Side-chain swaps in a minibinder against a DUF861 domain-containing protein

The starting design is a 63-residue minibinder with five strands, modelled against a DUF861 domain-containing protein from Actinomycetota. All structures and outcomes here are computed predictions, untested by experiment.

Target: MATTSKAASRSFDQPDEQAEKGGVKIDVVYLGDVKVKHASYPPGWKFSEKMGADRCGDTHVGYMIEGSMRVRLDDGTELATNAGDVFMVPAGHDAWTDEGCKLVQFDEFDSAARRFGL

Starting design: QSEPLVMTVKKDGILYTYSLWKDGDDVMLDVADEKQASYLRRIRLIPRDGKIRVTVELVPKKN

Backbone model:
Amino acid sequence: MATTSKAASRSFDQPDEQAEKGGVKIDVVYLGDVKVKHASYPPGWKFSEKMGADRCGDTHVGYMIEGSMRVRLDDGTELATNAGDVFMVPAGHDAWTDEGCKLVQFDEFDSAARRFGL
Amino acid sequence: QSEPLVMTVKKDGILYTYSLWKDGDDVMLDVADEKQASYLRRIRLIPRDGKIRVTVELVPKKN
């Protein structure tokens, strides 16, 4: 049952993988071929300062658990994601949090994750 | 009843449609692969008492 993709359940209390990248603590669970990440961002974190690139090349689909994050898209659009929000952020953005935040991402892939082995 | 956020994502030449919405406190994500005619994956994020559980199930596609 648990080895099939029909149904599965996991908890971030017992992650399958853990990593720390650019000051971000990342816990990963796998439900078959579905990868889900829980990420904790410290106060003052900014992608363009911490991740070795000016912009994130990955699409993000997720949920903000606590805190907030601001996003600037390459077309100049800005948005904020606050605790309780679901979000979809296309590739080509910068992001930052003044107070820190915790979120979940449902991404199956991204260029940054492949580089860091996530 | 919230309206789903919908996005298409191309991965390895395949289009996926992500539909994201809230069901009470639960966060729902449907992932529909254009090449899979019968089922989509429904992912449920369950944030309770400072813990987060994630479930997945297969849901029949409607024609």

The binder's fifth strand pairs with a target strand through backbone hydrogen bonds to target K6, A8, R10 and F12. Its other strands lay mostly nonpolar side chains against the target's sheet, including target V61, Y63, V86, M88 and F106. Binder R41 and K51 form salt bridges with target D33 and D13, respectively.

Each step swaps binder residues in the baseline, the best design so far, and is compared with it.

1. L to M at position 5 and P to E at position 60 give a better predicted binder, which becomes the baseline. In the first strand, binder L5 touches target V86 and M88, while the flexible M5 keeps only the latter. Position 60 has no lasting target contact either way, so the contacts do not explain the gain.

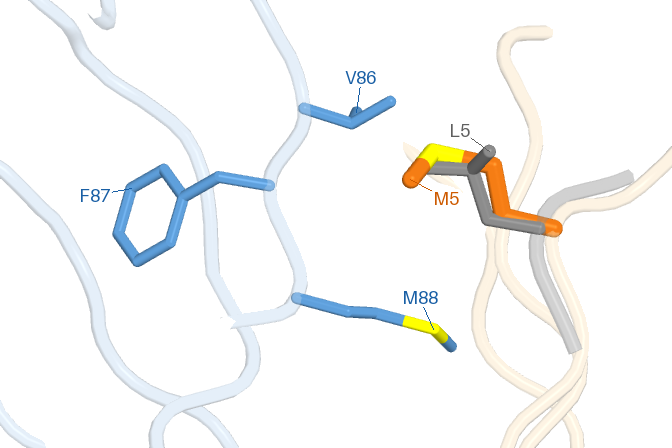
L to M at position 5 beside target V86, F87 and M88, with the old side chain gray, the new one orange and target residues blue. Each close-up shows one of several predicted models, with close polar atoms joined by dashes; some don't hold up in repeat predictions, and the text doesn't count them.

2. With M to L at position 7, Y to R at position 39 and L to I at position 45, computed binding drops sharply and the baseline stays. Binder M7 originally meets target T59 and M88, L45 meets target Y63, V104 and F106, and Y39 has no steady partner. The variant cannot be placed reliably. Altered branching may spoil the nonpolar fit.

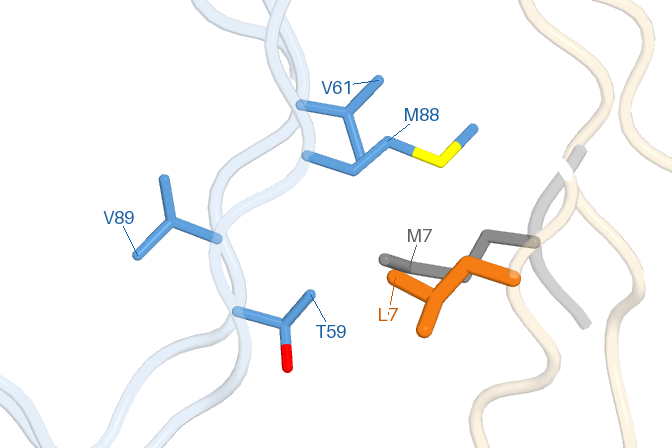
M to L at position 7, with target T59, V61, M88 and V89.

3. L to A at position 20 and L to D at position 29 are strongly disfavored by the calculation and are dropped. Binder L20, in the second strand, covers target V61, V86, M88 and F106, and L29, in the third, also meets that phenylalanine. No dependable complex emerges, plausibly because alanine leaves a cavity and aspartate brings charge to an oily surface.

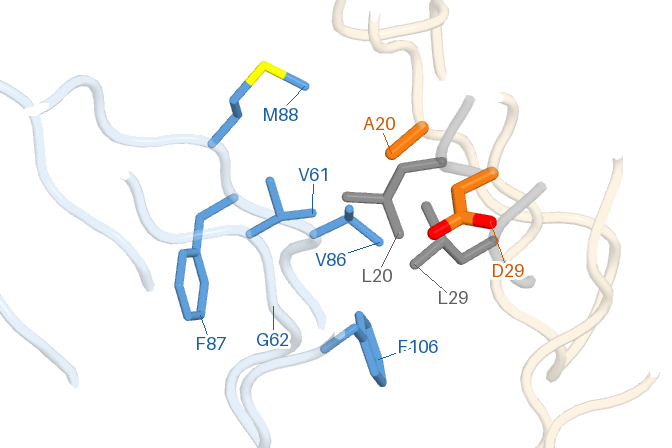
L to A at position 20 and L to D at position 29, with target V61, V86, M88 and F106.

4. After D to K at position 12 and P to F at position 47, the design is predicted to bind better, and both swaps are kept. Binder P47, in the fourth strand, only grazes target Y63, whereas F47 rests against target Y63 and I65. The added nonpolar surface is the likelier cause, since loop position 12 stays clear of the target, though neither swap is tested alone.

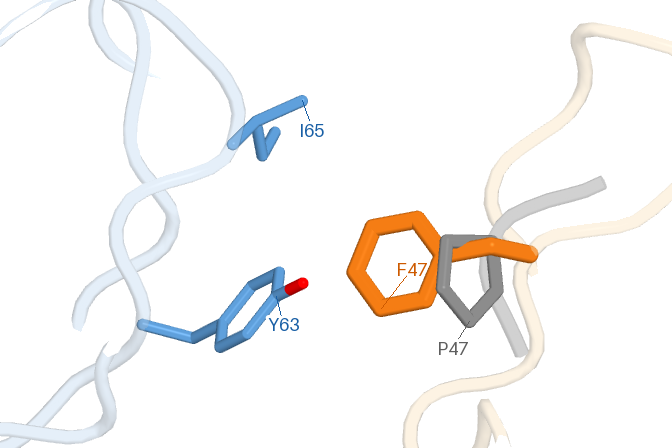
P to F at position 47, with target Y63 and I65.

5. M to I at position 5 and R to E at position 41 make a poorer predicted binder, so the baseline holds. Binder I5 retains target V86 and M88 but loses target F87, which M5 now reaches. In the fourth strand, E41 replaces the salt bridge to target D33 with a nearby like charge, which probably repels it.

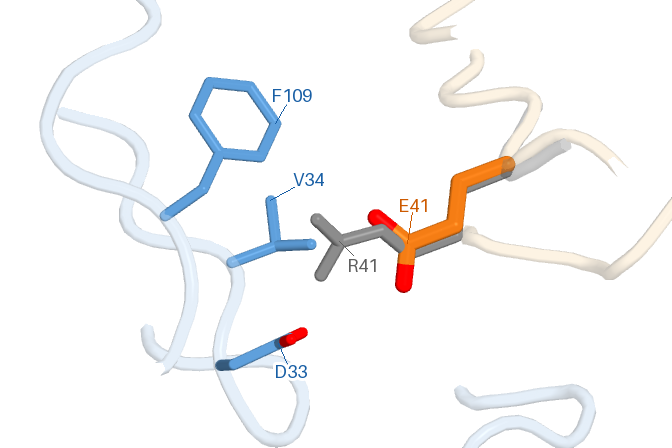
R to E at position 41, with target D33, V34 and F109.

6. The design with R to H at position 41 and V to H at position 54 is expected to be a much weaker binder and is discarded. Binder R41 contacts target D33 and V34 in the baseline, while V54, on the pairing strand, nestles among target F12, L31 and V36. The variant's position is uncertain. A polar ring may fit badly in the valine's nonpolar pocket.

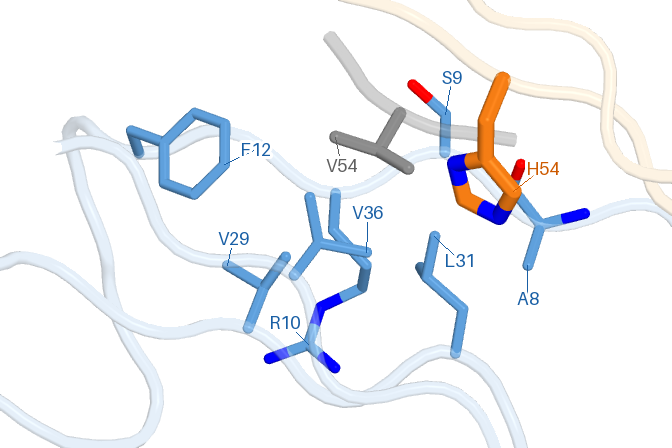
V to H at position 54, with target F12, L31 and V36.

7. M to L at position 5, D to H at position 30 and R to Y at position 41 send computed binding up sharply, setting a new baseline. Binder L5 keeps the methionine's partners, and position 30 remains without any. Y41 gives up the salt bridge but lies against target V34 and F109, a surface suited to an aromatic ring. Binder K11, Y16 and Y18 also engage target D110, through a salt bridge, close contact and a hydrogen bond, respectively. Y41 may encourage this arrangement, but its share is not isolated.

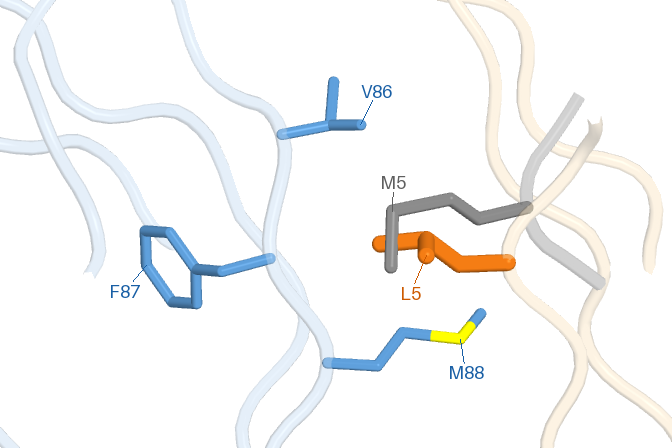
M to L at position 5, with target V86, F87 and M88.

8. With W to L at position 21 and L to V at position 29, the design is predicted to bind much worse, and neither swap is kept. Binder L29 leans on target F109, while the shorter V29 merely brushes target F106. Binder K11 and Y16 also lose target D110. Position 21 has no steady target contact, though a smaller residue could affect the binder's own fold.

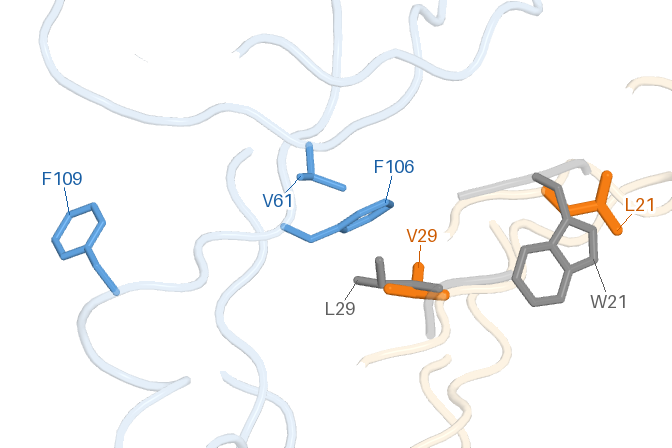
L to V at position 29 and W to L at position 21, with target V61, F106 and F109.

9. The calculation strongly disfavors L to F at position 5, Y to F at position 18 and L to K at position 20, leaving the baseline in place. The variant has no trustworthy placement. Binder L5 and L20 normally share target V86, F87 and M88, where extra bulk or a buried charge may fit poorly. F18 also lacks the hydroxyl for hydrogen bonding to target D110.

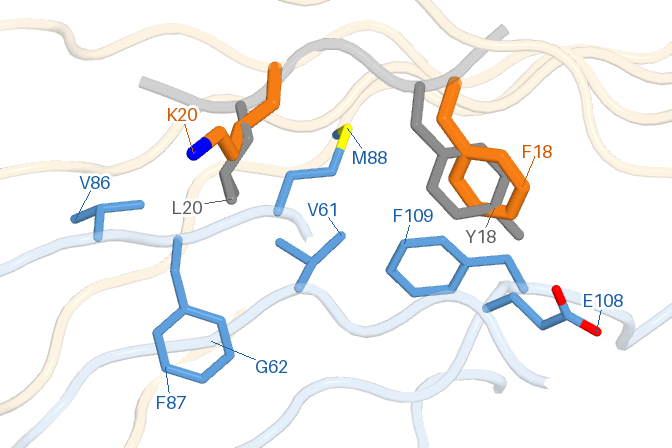
L to K at position 20 and Y to F at position 18, with target V61, V86, F87, M88 and F109.

10. Computed binding goes down with Y to L at position 18 and K to Y at position 51, and both are set aside. Binder L18 loses the hydrogen bond to target D110 and only skims target V61 and M88. Y51, in the fifth strand, touches target S11 and D13 but cannot form the lysine's salt bridge. Either polar loss could contribute.

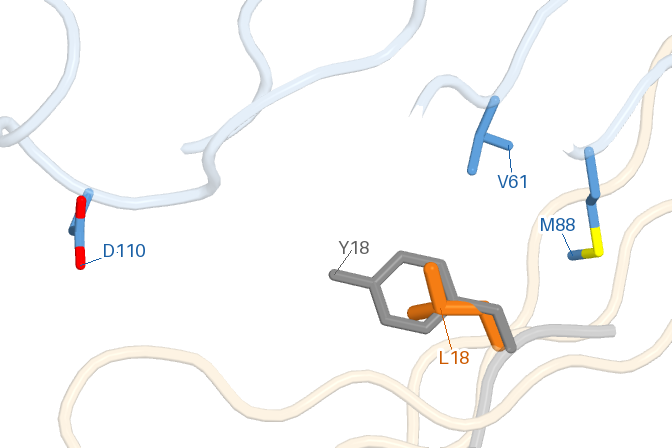
Y to L at position 18, with target V61, M88 and D110.

11. K to L at position 22, T to S at position 55 and K to L at position 61 leave predicted binding about the same, and the baseline stands. Binder L22 trades a hydrogen bond to the backbone of target G84 for contact with target Y63, while keeping target V86. S55 touches target S9 without the threonine's hydrogen bond, and L61 settles against target L118. Nonpolar gains may offset polar losses.

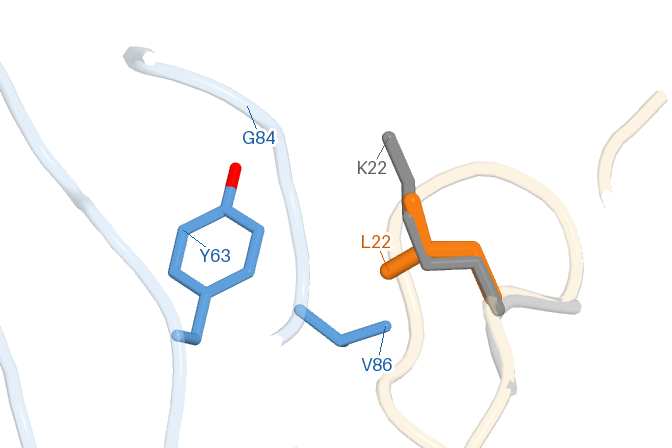
K to L at position 22, with target Y63, G84 and V86.

12. A much poorer predicted binder results from K to S at position 22, L to V at position 29 and T to M at position 55, so none carries forward. Binder S22 scarcely reaches target V86, V29 loses target F109, and M55 forfeits the hydrogen bond to target S9. Both V29 variants also lose contacts with target D110, suggesting that the leucine's reach supports this region.

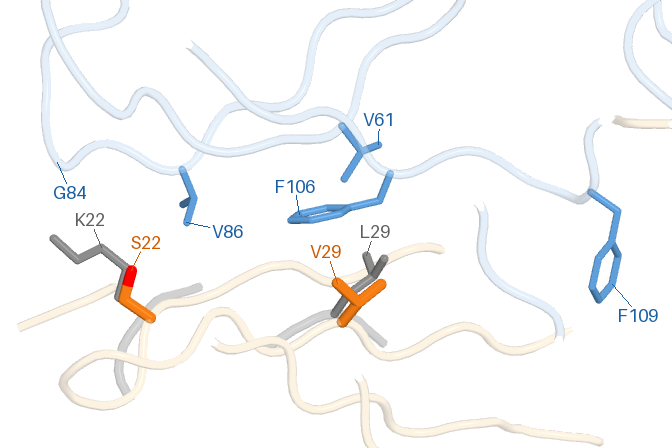
L to V at position 29 and K to S at position 22, with target G84, V86, F106 and F109.

13. L to P at position 20 and I to V at position 52 are expected to give a far weaker binder and are not retained. Binder V52 keeps the isoleucine's contacts with target F12 and H38. P20 loses target F87, and the salt bridge from binder K11 to target D110 disappears. Proline lacks a backbone NH and may distort the second strand.

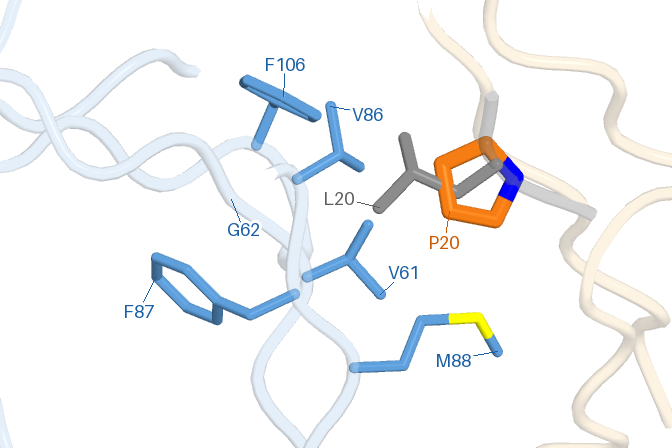
L to P at position 20, with target V61, V86, F87 and M88.

14. With Q to T at position 1 and L to Q at position 45, computed binding falls steeply and the baseline is unchanged. Binder Q1 has no regular partner, whereas L45 sits among target Y63, I65 and V104. The new complex is too uncertain to read, but a polar amide probably suits that nonpolar patch poorly.

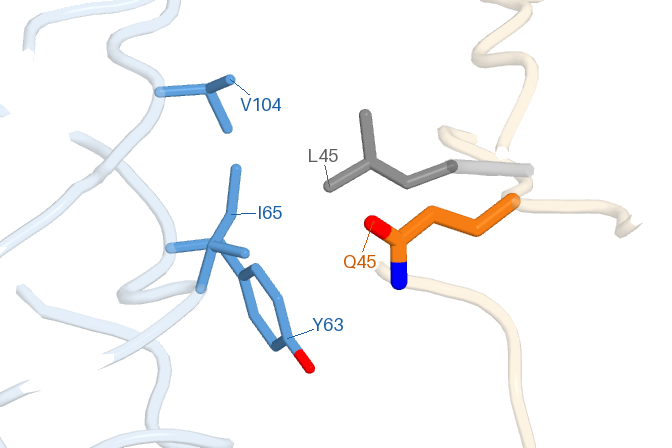
L to Q at position 45, with the variant overlaid on the earlier design's pose beside target Y63, I65 and V104.

15. M to Q at position 7 and K to L at position 11, both in the first strand, are heavily disfavored by the calculation and are dropped. Binder Q7 keeps target M88 but loses target T59 and P90. L11 touches target E108 and has no charge to pair with target D110, which binder Y16, Y18 and V31 also release. Both shape and charge may matter here.

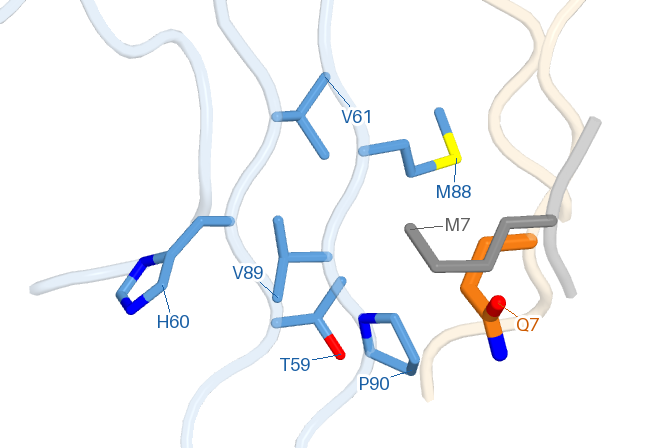
M to Q at position 7, with target T59, M88 and P90.

16. The design carrying Q to I at position 1, W to F at position 21 and R to K at position 53 is predicted to bind worse, so the baseline remains. Positions 1 and 21 stay off the interface. Binder R53 hydrogen bonds to target S9 and lies along target R10, while K53 touches target S11 instead. The lost bond may contribute, as may a change within the binder at position 21.

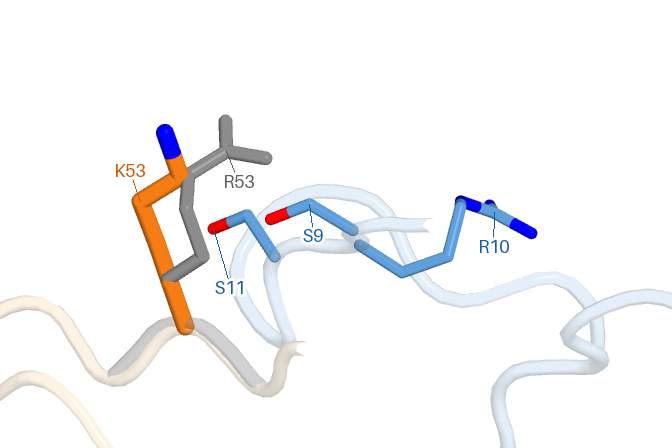
R to K at position 53, with target S9, R10 and S11.

17. K to D at position 12, Y to R at position 41 and F to P at position 47 restore starting residues and yield a much poorer predicted binder, which is discarded. Position 12 still has no partner. Binder R41 keeps target V34 but loses target F109, P47 loses target I65, and contacts with target D110 fall away. This supports a role for the two aromatic rings without separating them.

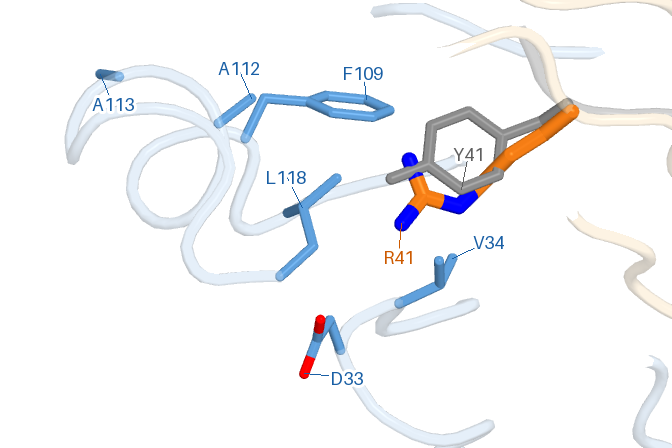
Y to R at position 41, with target D33, V34 and F109.

18. Computed binding goes far down with I to V at position 43 and E to D at position 57, and neither is adopted. Binder V43, in the fourth strand, retains target F106 but loses target F109. D57, in the fifth, loses the hydrogen bond to target S5 and contact with target A7. Each side chain is one carbon shorter, apparently too short for its partners.

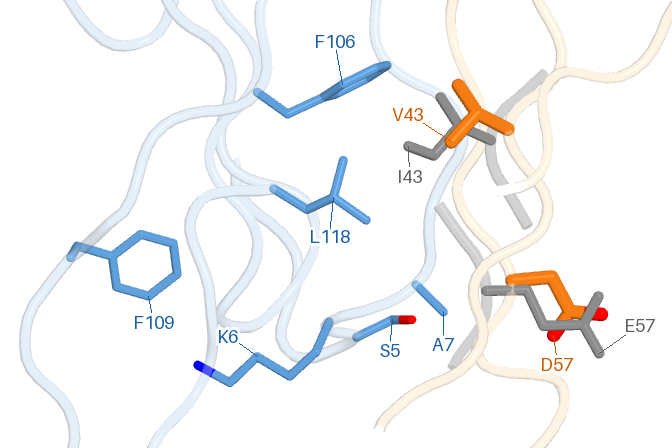
E to D at position 57 and I to V at position 43, with target S5, A7, F106 and F109.

19. I to F at position 52 and T to S at position 55 make a weaker predicted binder, and the baseline is kept. Binder F52 adds target I65 and V104 to the isoleucine's contacts, but binder L45 loses target I65. S55 again lacks the hydrogen bond to target S9. Since S55 also appears in the neutral step 11, crowding by the ring is a plausible cause.

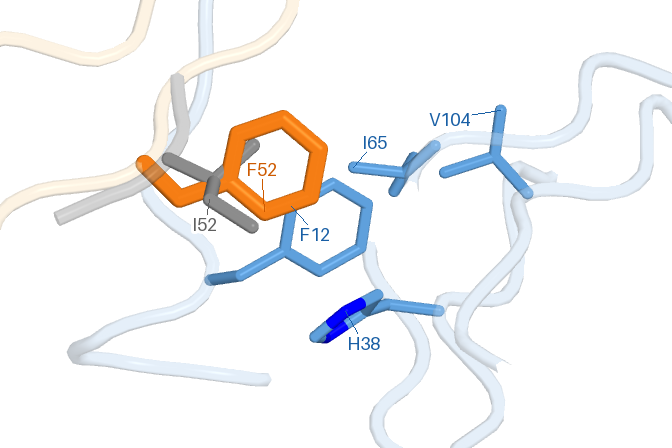
I to F at position 52, with target F12, H38, I65 and V104.

The best design comes from step 7. It is predicted to bind far better than the start, with a confidently modelled interface, and differs by K12, H30, Y41, F47 and E60.

Final design: QSEPLVMTVKKKGILYTYSLWKDGDDVMLHVADEKQASYLYRIRLIFRDGKIRVTVELVEKKN

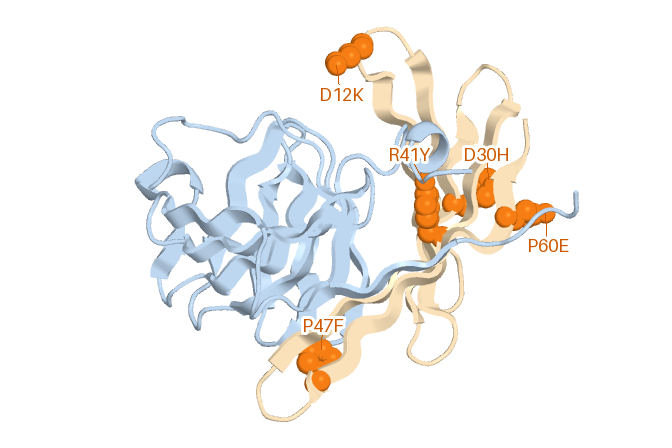
The final complex, with the target pale blue, the binder pale orange and side chains that differ from the start as orange spheres.

The predictions favor a binder that pairs a strand with target K6 to F12 and covers the adjoining sheet with closely fitted nonpolar side chains. Binder L5, M7 and L20 cover the area around target M88, L45 and F47 meet target I65, and I52 and V54 meet target F12. Around target F109, the favored set is binder L29, I43 and an aromatic Y41. Target D110 is best served by a positive charge at binder position 11 and a hydrogen-bonding tyrosine at 18. The favored designs also keep binder K51, R53 and E57 as polar partners along the paired strand, while position 22 appears to accept lysine or leucine.

Since the swaps come in groups, individual preferences remain inferences. The calculations argue against charged or polar residues at binder positions 20, 29, 45 and 54, proline at 20, shorter side chains at 29, 43 and 57, extra bulk at 52, and an acid facing target D33.